Target, a YfcL family protein from Oceanospirillum: MDSFIERADKLSHILREMEKSAAEDELFALGYLIPQLTLVAEYVEPQPHFDQCFTDWLEQVFADDKLSINDQKQIMTLWQSAIEKAGQ
Starting binder, a 64-residue minibinder: SERQVRIVRELRALLAERKDEAVIQTLKDAQKTVGDDDDREWILDLVHVFIPAIQLQRIEARRR

Co-folded model of the target and the binder:
């Protein structure tokens, strides 16, 4: 039922809910994820599985942004948590 | 606030110069100084604006 765009919106909403109770040291990581979901939904060729598409996007962006390993791990943990909360 | 204006001006200048690493570091430094609810909301607003702006610049550059 979730289209590529609908999945991006669903995950964005979940991450925004997570922002409401986030620790101060999680704010960058959450703000890193949320607006990029919209970018991927709008600018990337739709694929069968949004979650994997976005995961691949993050790995490329991590390299382009030269993020520390600790930042990368934090972002991926929050991303995986959002996927878990969204379910199938 | 004067601090918030200064940081926004710095971020805009860095983004215009395509200094992506410096934009990211400035955002991370601002996160370290969150002191109250207004700062929290403001930091989130900044990250929500400037992170995708970096990526959008890359997307537009790659469309050549």
């Amino acid at each position: 039922m979730d289209s590529f765009i609908e999945r991006a919106d669903k995950l964005s909403h979940i991450l925004r809910e997570m922002e409401k109770s986030a620790a101060e040291d999680e704010l960058f990581a959450l703000g890193y994820l949320i607006p990029q979901l919209t970018l991927v939904a709008e600018y990337v060729e739709p694929q069968p599985h949004f979650d994997q598409c976005f995961t691949d996007w993050l790995e490329q962006v991590f390299a382009d942004d030269k993020l520390s390993i600790n930042d990368q791990k934090q972002i991926m943990t929050l991303w995986q948590s959002a996927i878990e909360k969204a379910g199938q | 606030s004067e601090r918030q204006v200064r940081i926004v001006r710095e971020l805009r200048a860095l983004l215009a110069e395509r200094k992506d690493e410096a934009v990211i570091q400035t955002l991370k430094d601002a996160q370290k100084t969150v002191g109250d609810d207004d700062d929290r909301e403001w930091i989130l607003d900044l990250v929500h604006v400037f992170i995708p702006a970096i990526q959008l610049q890359r997307i537009e550059a790659r469309r050549r």

Begin with the site. The target offers a largely helical surface with a greasy middle: Leu27, Phe28, Ile34, Pro35, Leu39, Tyr43 and Trp57. Around it sit many acidic residues, among them Glu19, Glu24, Asp25, Asp64, Asp65 and Asp71, with a few basic ones such as Arg16 and Lys66. The binder meets this surface with its second and third helices and the loop between them. All structures and binding effects here are computed, not measured, and could be wrong. Each mutant is compared with the template, meaning the best design so far.

The first mutant carries Leu27Phe/Leu44Ile/Ile59Ala. In the template, binder Leu27 (helix 2) rests against target Phe28, Leu44 (helix 3) touches target Glu19 and Leu27, and Ile59 (helix 3) lies on target Tyr43 and Trp57. The sequence containing all three substitutions is predicted to bind the target more loosely, so the template stays. Phe27 hardly meets target Phe28, Ile44 keeps its contacts, and Ala59 has none. A likely contributor is alanine's small size, which leaves the two target aromatics uncovered, though the three changes are not separated.

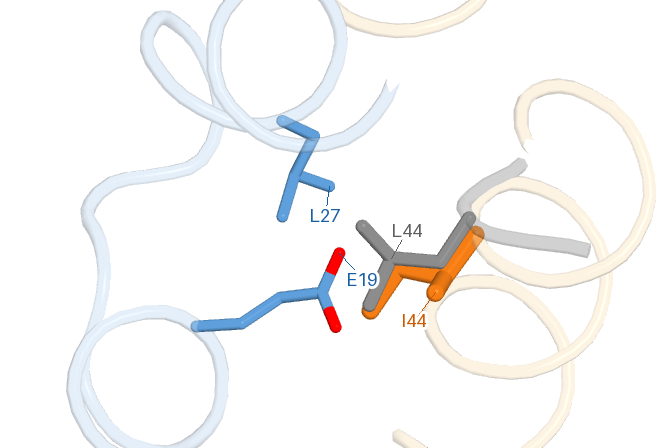
Close-up of Leu44Ile near target Glu19 and Leu27, with the old side chain gray, the new one orange and the target blue. In every panel, a dashed line is a polar contact in that particular model; the text follows the consensus of the predictions, so the two can differ.

Next, on the same template, comes Pro52Ala/Arg58Lys, both in helix 3. Pro52 sits on target Pro35; Arg58 pairs with target Asp65 and hydrogen-bonds to the backbone of Asp64. Consider this pair, which is predicted to leave binding about where it was; the template is kept. Ala52 only grazes target Pro35 and Leu39, while Lys58 keeps the salt bridge to Asp65 but not the hydrogen bond. Perhaps the retained positive charge is what matters most at 58.

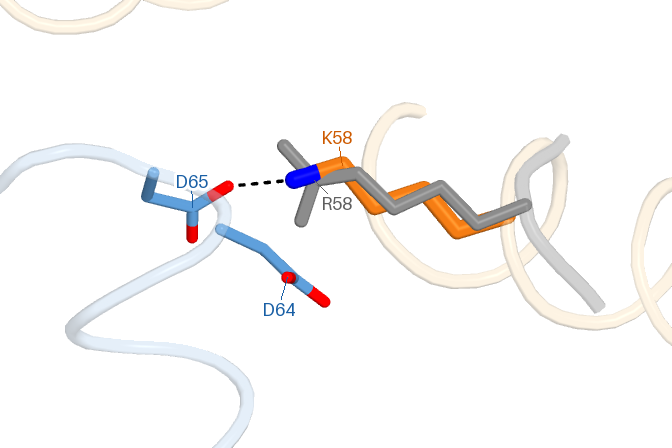
Close-up of Arg58Lys beside target Asp64 and Asp65.

Now take Gln31Asn/Arg40Tyr. Gln31, in helix 2, lies along target Glu24, Asp25 and Phe28 and hydrogen-bonds to the backbone of Leu27 and Phe28. Arg40, in helix 3, hydrogen-bonds to the backbone of target Glu19 and Ala22 and covers Leu27. It would seem that the pair leaves predicted affinity for the target lower, and the template stands. Asn31 loses the hydrogen bonds and most of its contact; Tyr40 loses its hydrogen bonds too, but touches Glu24 and Leu27. Asparagine is probably too short for position 31, although Tyr40 may share the blame.

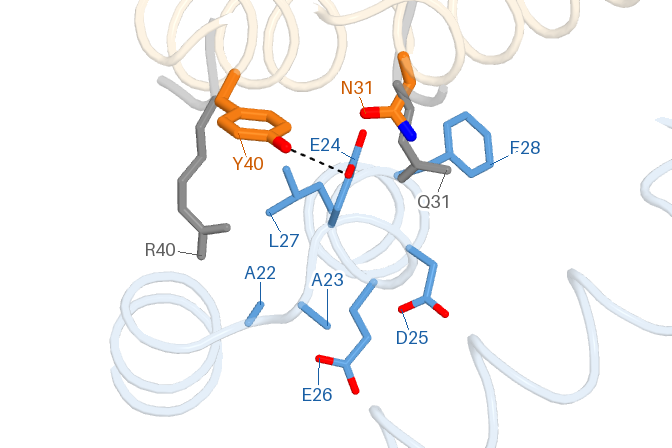
Close-up of Arg40Tyr and Gln31Asn against the target segment from Ala22 to Phe28.

Change: Ile24Leu/Gln31Glu/Leu56Glu. In helix 2, Ile24 touches target Phe28, Asp65 and Leu67, and Gln31 makes the contacts just described; in helix 3, Leu56 lies on target Tyr43. Predicted effect on the binder's hold on the target: tighter. This mutant becomes the template. Leu24 keeps Phe28 and Asp65, Glu31 keeps every contact Gln31 had, and Glu56 moves to target Leu39. These contacts don't explain the gain, particularly with a negative Glu31 beside acidic residues, and no single substitution can claim it.

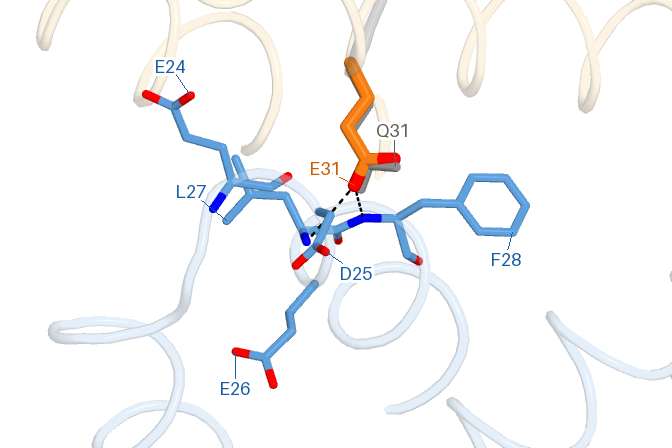
Close-up of Gln31Glu along target Glu24, Asp25, Glu26, Leu27 and Phe28.

On the new template, try His48Glu/Ile54Phe, both in helix 3. His48 hydrogen-bonds to target Glu19 and touches Ile34; Ile54 only skims Asp65. For this variant, the predicted strength of binding shrinks greatly, and the template is unchanged. Glu48 forms a salt bridge with target Arg16 but now sits near Glu19, and Phe54 rests against Asp65. Repulsion between Glu48 and Glu19 is one plausible cost; the share due to Phe54 is not yet clear.

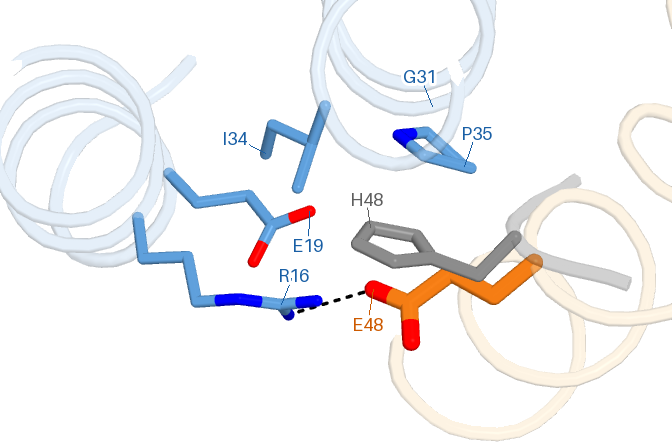
Close-up of His48Glu near target Arg16, Glu19, Gly31, Ile34 and Pro35, from the double mutant.

His48Glu alone gives a cleaner test, since the same histidine and its contacts with target Glu19 and Ile34 are at stake. Computationally, the binder carrying it bound unfavorably compared with the running best, which is retained. The Arg16 salt bridge and the nearness to Glu19 both recur, so like charges remain the likely problem. The loss is smaller than for the double mutant, which suggests that Phe54 added harm of its own.

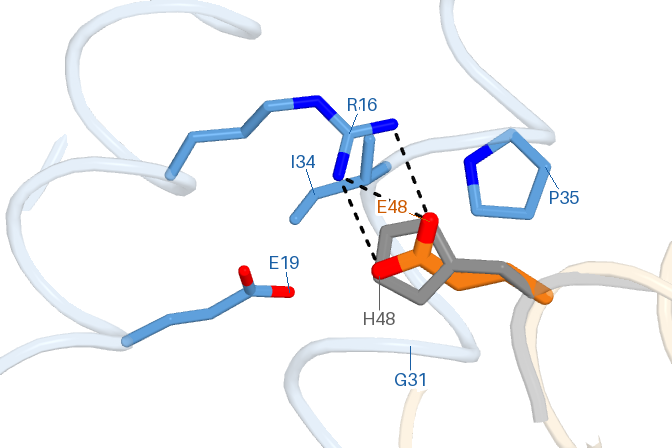
Close-up of His48Glu alone, with target Arg16, Glu19, Gly31, Ile34 and Pro35.

Arg40Tyr also returns alone. Arg40 still hydrogen-bonds to the backbone of target Glu19 and Ala22 and covers Leu27. The sequence containing Arg40Tyr is predicted to bound the target more loosely, and the template holds. Yet Tyr40 is modelled with the very same contacts. What it lacks is arginine's positive charge, which probably suits a stretch holding Glu19 and Glu24.

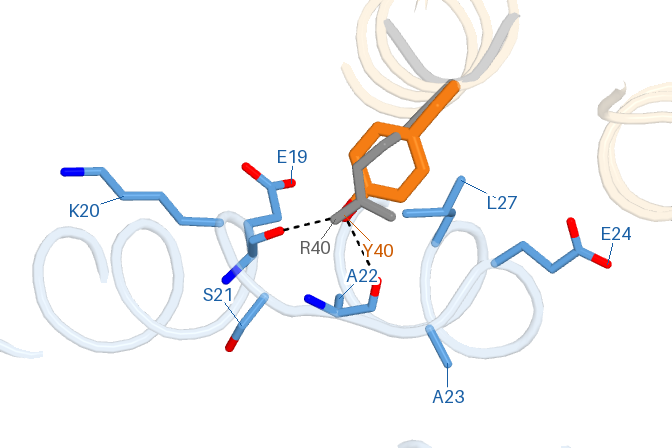
Close-up of Arg40Tyr beside target Glu19 to Glu24 and Leu27.

Consider Lys28Gln/Glu31Asp/Gln55Thr. Lys28 (helix 2) lies on target Phe28 and pairs with Asp71; Glu31 keeps its place along Glu24, Asp25 and Phe28, with its two backbone hydrogen bonds; Gln55 (helix 3) touches Leu39 and Trp57. The trio is predicted to worsen binding severely, so nothing is carried forward. Gln28 swaps the salt bridge for a hydrogen bond, Asp31 loses the hydrogen bond to Leu27, and Thr55 leaves Trp57 for Gln36. Lost charge pairing and shorter reach may both contribute; the trio cannot say which dominates.

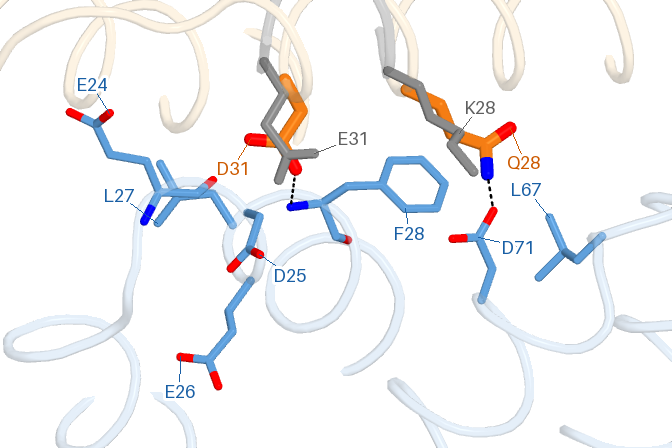
Close-up of Glu31Asp and Lys28Gln with target Glu24 to Phe28, Leu67 and Asp71.

In Leu27Ala/Gln55Leu, the old Leu27 covers target Phe28, and Gln55 touches Leu39 and Trp57. It would seem that this pair leaves predicted affinity for the target much lower; the template survives. Ala27 touches nothing, and Leu55 contacts only Gln36. Alanine is probably too small to reach Phe28, though Leu55 may also cost something.

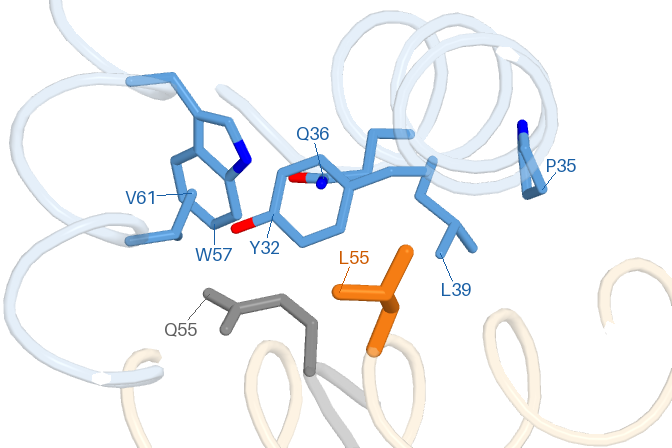
Close-up of Gln55Leu near target Tyr32, Pro35, Gln36, Leu39, Trp57 and Val61.

Change: Leu27Met/Arg62Gln. Leu27 again covers target Phe28, and Arg62, late in helix 3, only just nears Asp64. Predicted effect on the binder's hold on the target: looser, so the template remains. Met27 still covers Phe28, while Gln62 touches nothing. Losing a positive charge near Asp64 may matter, but the effect of methionine is not isolated.

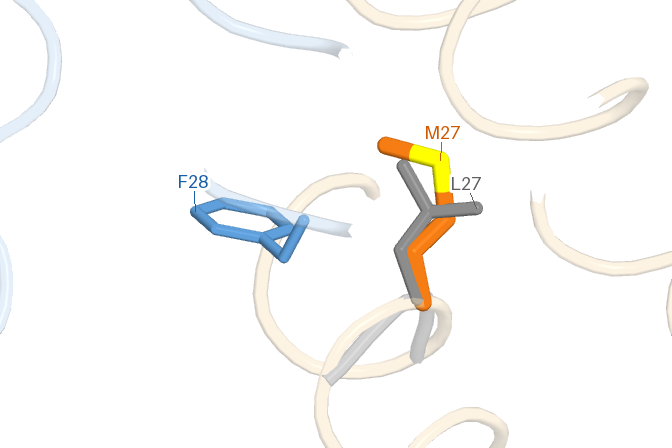
Close-up of Leu27Met at target Phe28.

The next mutant joins Val34Phe/Arg40Glu/Arg63Tyr. Val34, in the loop, touches target Glu24; Arg40 makes its usual backbone hydrogen bonds and covers Leu27; Arg63, near the end of helix 3, lies on Tyr43. For this variant, the predicted strength of binding shrinks greatly, and the template stays. Phe34 finds no contact, Glu40 keeps Leu27 but no hydrogen bond, and Tyr63 shifts to Val44. Reversing the charge at 40 beside an acidic stretch is a likely part of the cost.

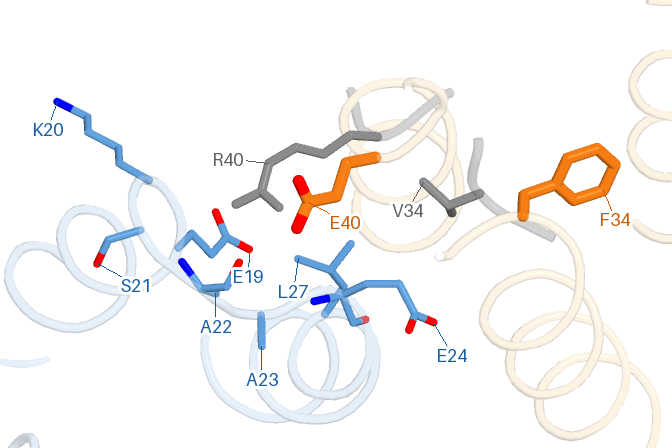
Close-up of Arg40Glu and Val34Phe beside target Glu19 to Glu24 and Leu27.

Glu31Thr/Ile51Phe/Glu56Ile follows. Glu31 has the contacts already described, Ile51 (helix 3) touches target Phe28 and Tyr32, and Glu56 lies on Leu39. Computationally, this binder bound far less favorably than the running best, which is kept. Thr31 loses both backbone hydrogen bonds, Phe51 adds Gly31 to its contacts, and Ile56 stays on Leu39. Threonine's short side chain is a reasonable suspect, but only one of three.

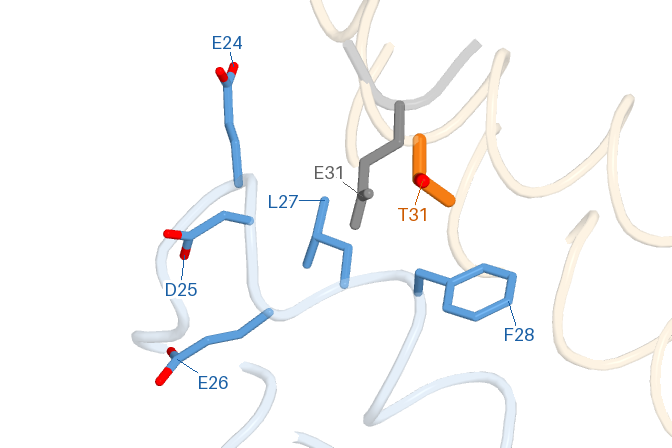
Close-up of Glu31Thr along target Glu24, Asp25, Glu26, Leu27 and Phe28.

Now Ile43Tyr/Val49Ala, both in helix 3. Ile43 touches target Leu27; Val49 touches nothing on the target. The sequence containing both is predicted to bind the target more tightly, and it becomes the template. Tyr43 still touches Leu27, and Ala49 remains without contact. Tyrosine's larger side chain may cover Leu27 better, but the contacts hardly explain the gain, and the two changes were not separated.

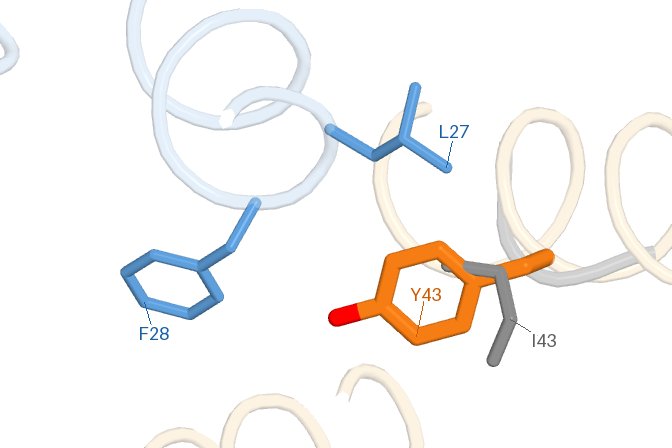
Close-up of Ile43Tyr with target Leu27 and Phe28.

Consider Glu56Ser/Ile59Val/Glu60Asp, in the last stretch of helix 3. Glu56 lies on target Leu39, Ile59 on Tyr43, and Glu60 just grazes Tyr43. Together they are predicted to worsen binding, and the template is unchanged. Ser56 barely meets Leu39, while Val59 and Asp60 keep what their predecessors had. All three new side chains are shorter, so reduced coverage is a fair guess.

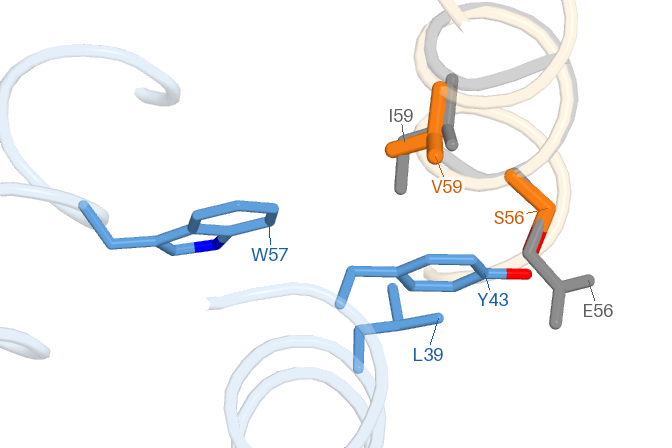
Close-up of Ile59Val and Glu56Ser with target Leu39, Tyr43 and Trp57.

Pro52Phe stands alone. Pro52 touches only target Pro35. It would seem that this substitution leaves predicted affinity for the target higher, and the mutant becomes the template. Phe52 covers Pro35, Thr38 and Leu39. A large aromatic ring probably buries more of this greasy patch than proline can, and here no other change shares the credit.

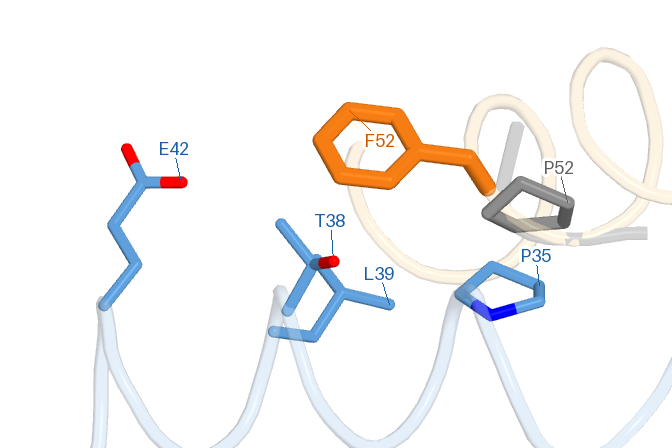
Close-up of Pro52Phe with target Pro35, Thr38, Leu39 and Glu42.

Change: His48Glu/Glu56Ile. His48 now hydrogen-bonds to target Glu19 and touches Gly31 and Ile34; Glu56 sits near Glu42, like charge facing like. Predicted effect on the binder's hold on the target: neither tighter nor looser, to a close approximation, so the template is kept. Glu48 again pairs with Arg16 and nears Glu19, while Ile56 covers Leu39 and Tyr43. Relief from the Glu42 clash may offset the cost at 48, but the pair does not prove it.

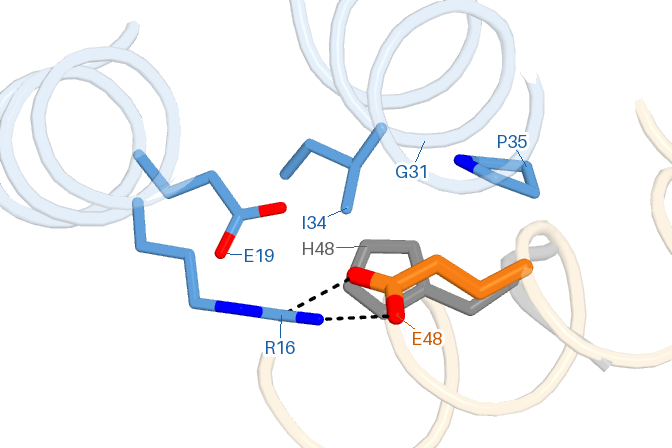
Close-up of His48Glu in the later template, with target Arg16, Glu19, Gly31, Ile34 and Pro35.

The overall best is therefore the Pro52Phe mutant, which also carries Ile24Leu, Gln31Glu, Ile43Tyr, Val49Ala and Leu56Glu. It is predicted to bind far more tightly than the starting design.
Final binder: SERQVRIVRELRALLAERKDEAVLQTLKDAEKTVGDDDDREWYLDLVHAFIFAIQEQRIEARRR

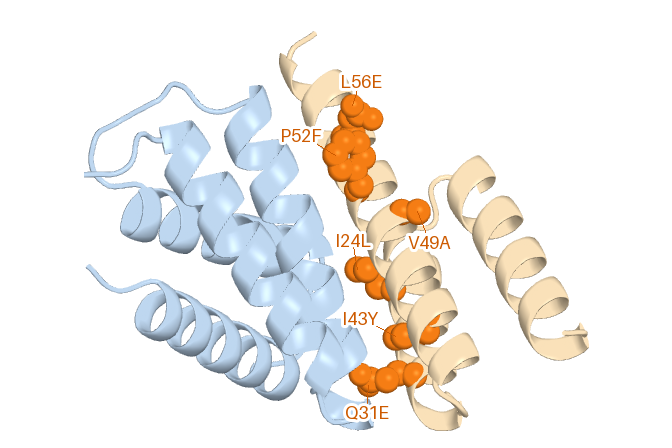
The whole final complex, target pale blue and binder pale orange, with side chains that differ from the start as orange spheres.

What, then, does this target want from a binder? The predictions favor a large aromatic at 52 over target Pro35, Thr38 and Leu39, the clearest lesson here. They favor arginine at 40, near Glu19 and Glu24: tyrosine alone costs affinity, and glutamate appears in a much weaker trio. Histidine suits 48 beside Glu19, although glutamate there was tolerated once alongside Ile56.

Other lessons carry more doubt, because edits came together. Keep leucine at 27 against Phe28; phenylalanine, alanine and methionine all appear in weaker mutants. Keep a side chain as long as glutamine or glutamate at 31, able to hydrogen-bond to the backbone of Leu27 and Phe28. Keep isoleucine at 59 by Tyr43 and Trp57, glutamine at 55, and positive charge at 28, 58 and 62 facing Asp71, Asp65 and Asp64. Tyrosine at 43 looks helpful, while position 56 gives no clear rule. Avoid, above all, trimming the greasy contacts or placing new negative charge beside the target's acidic residues without something to repay it.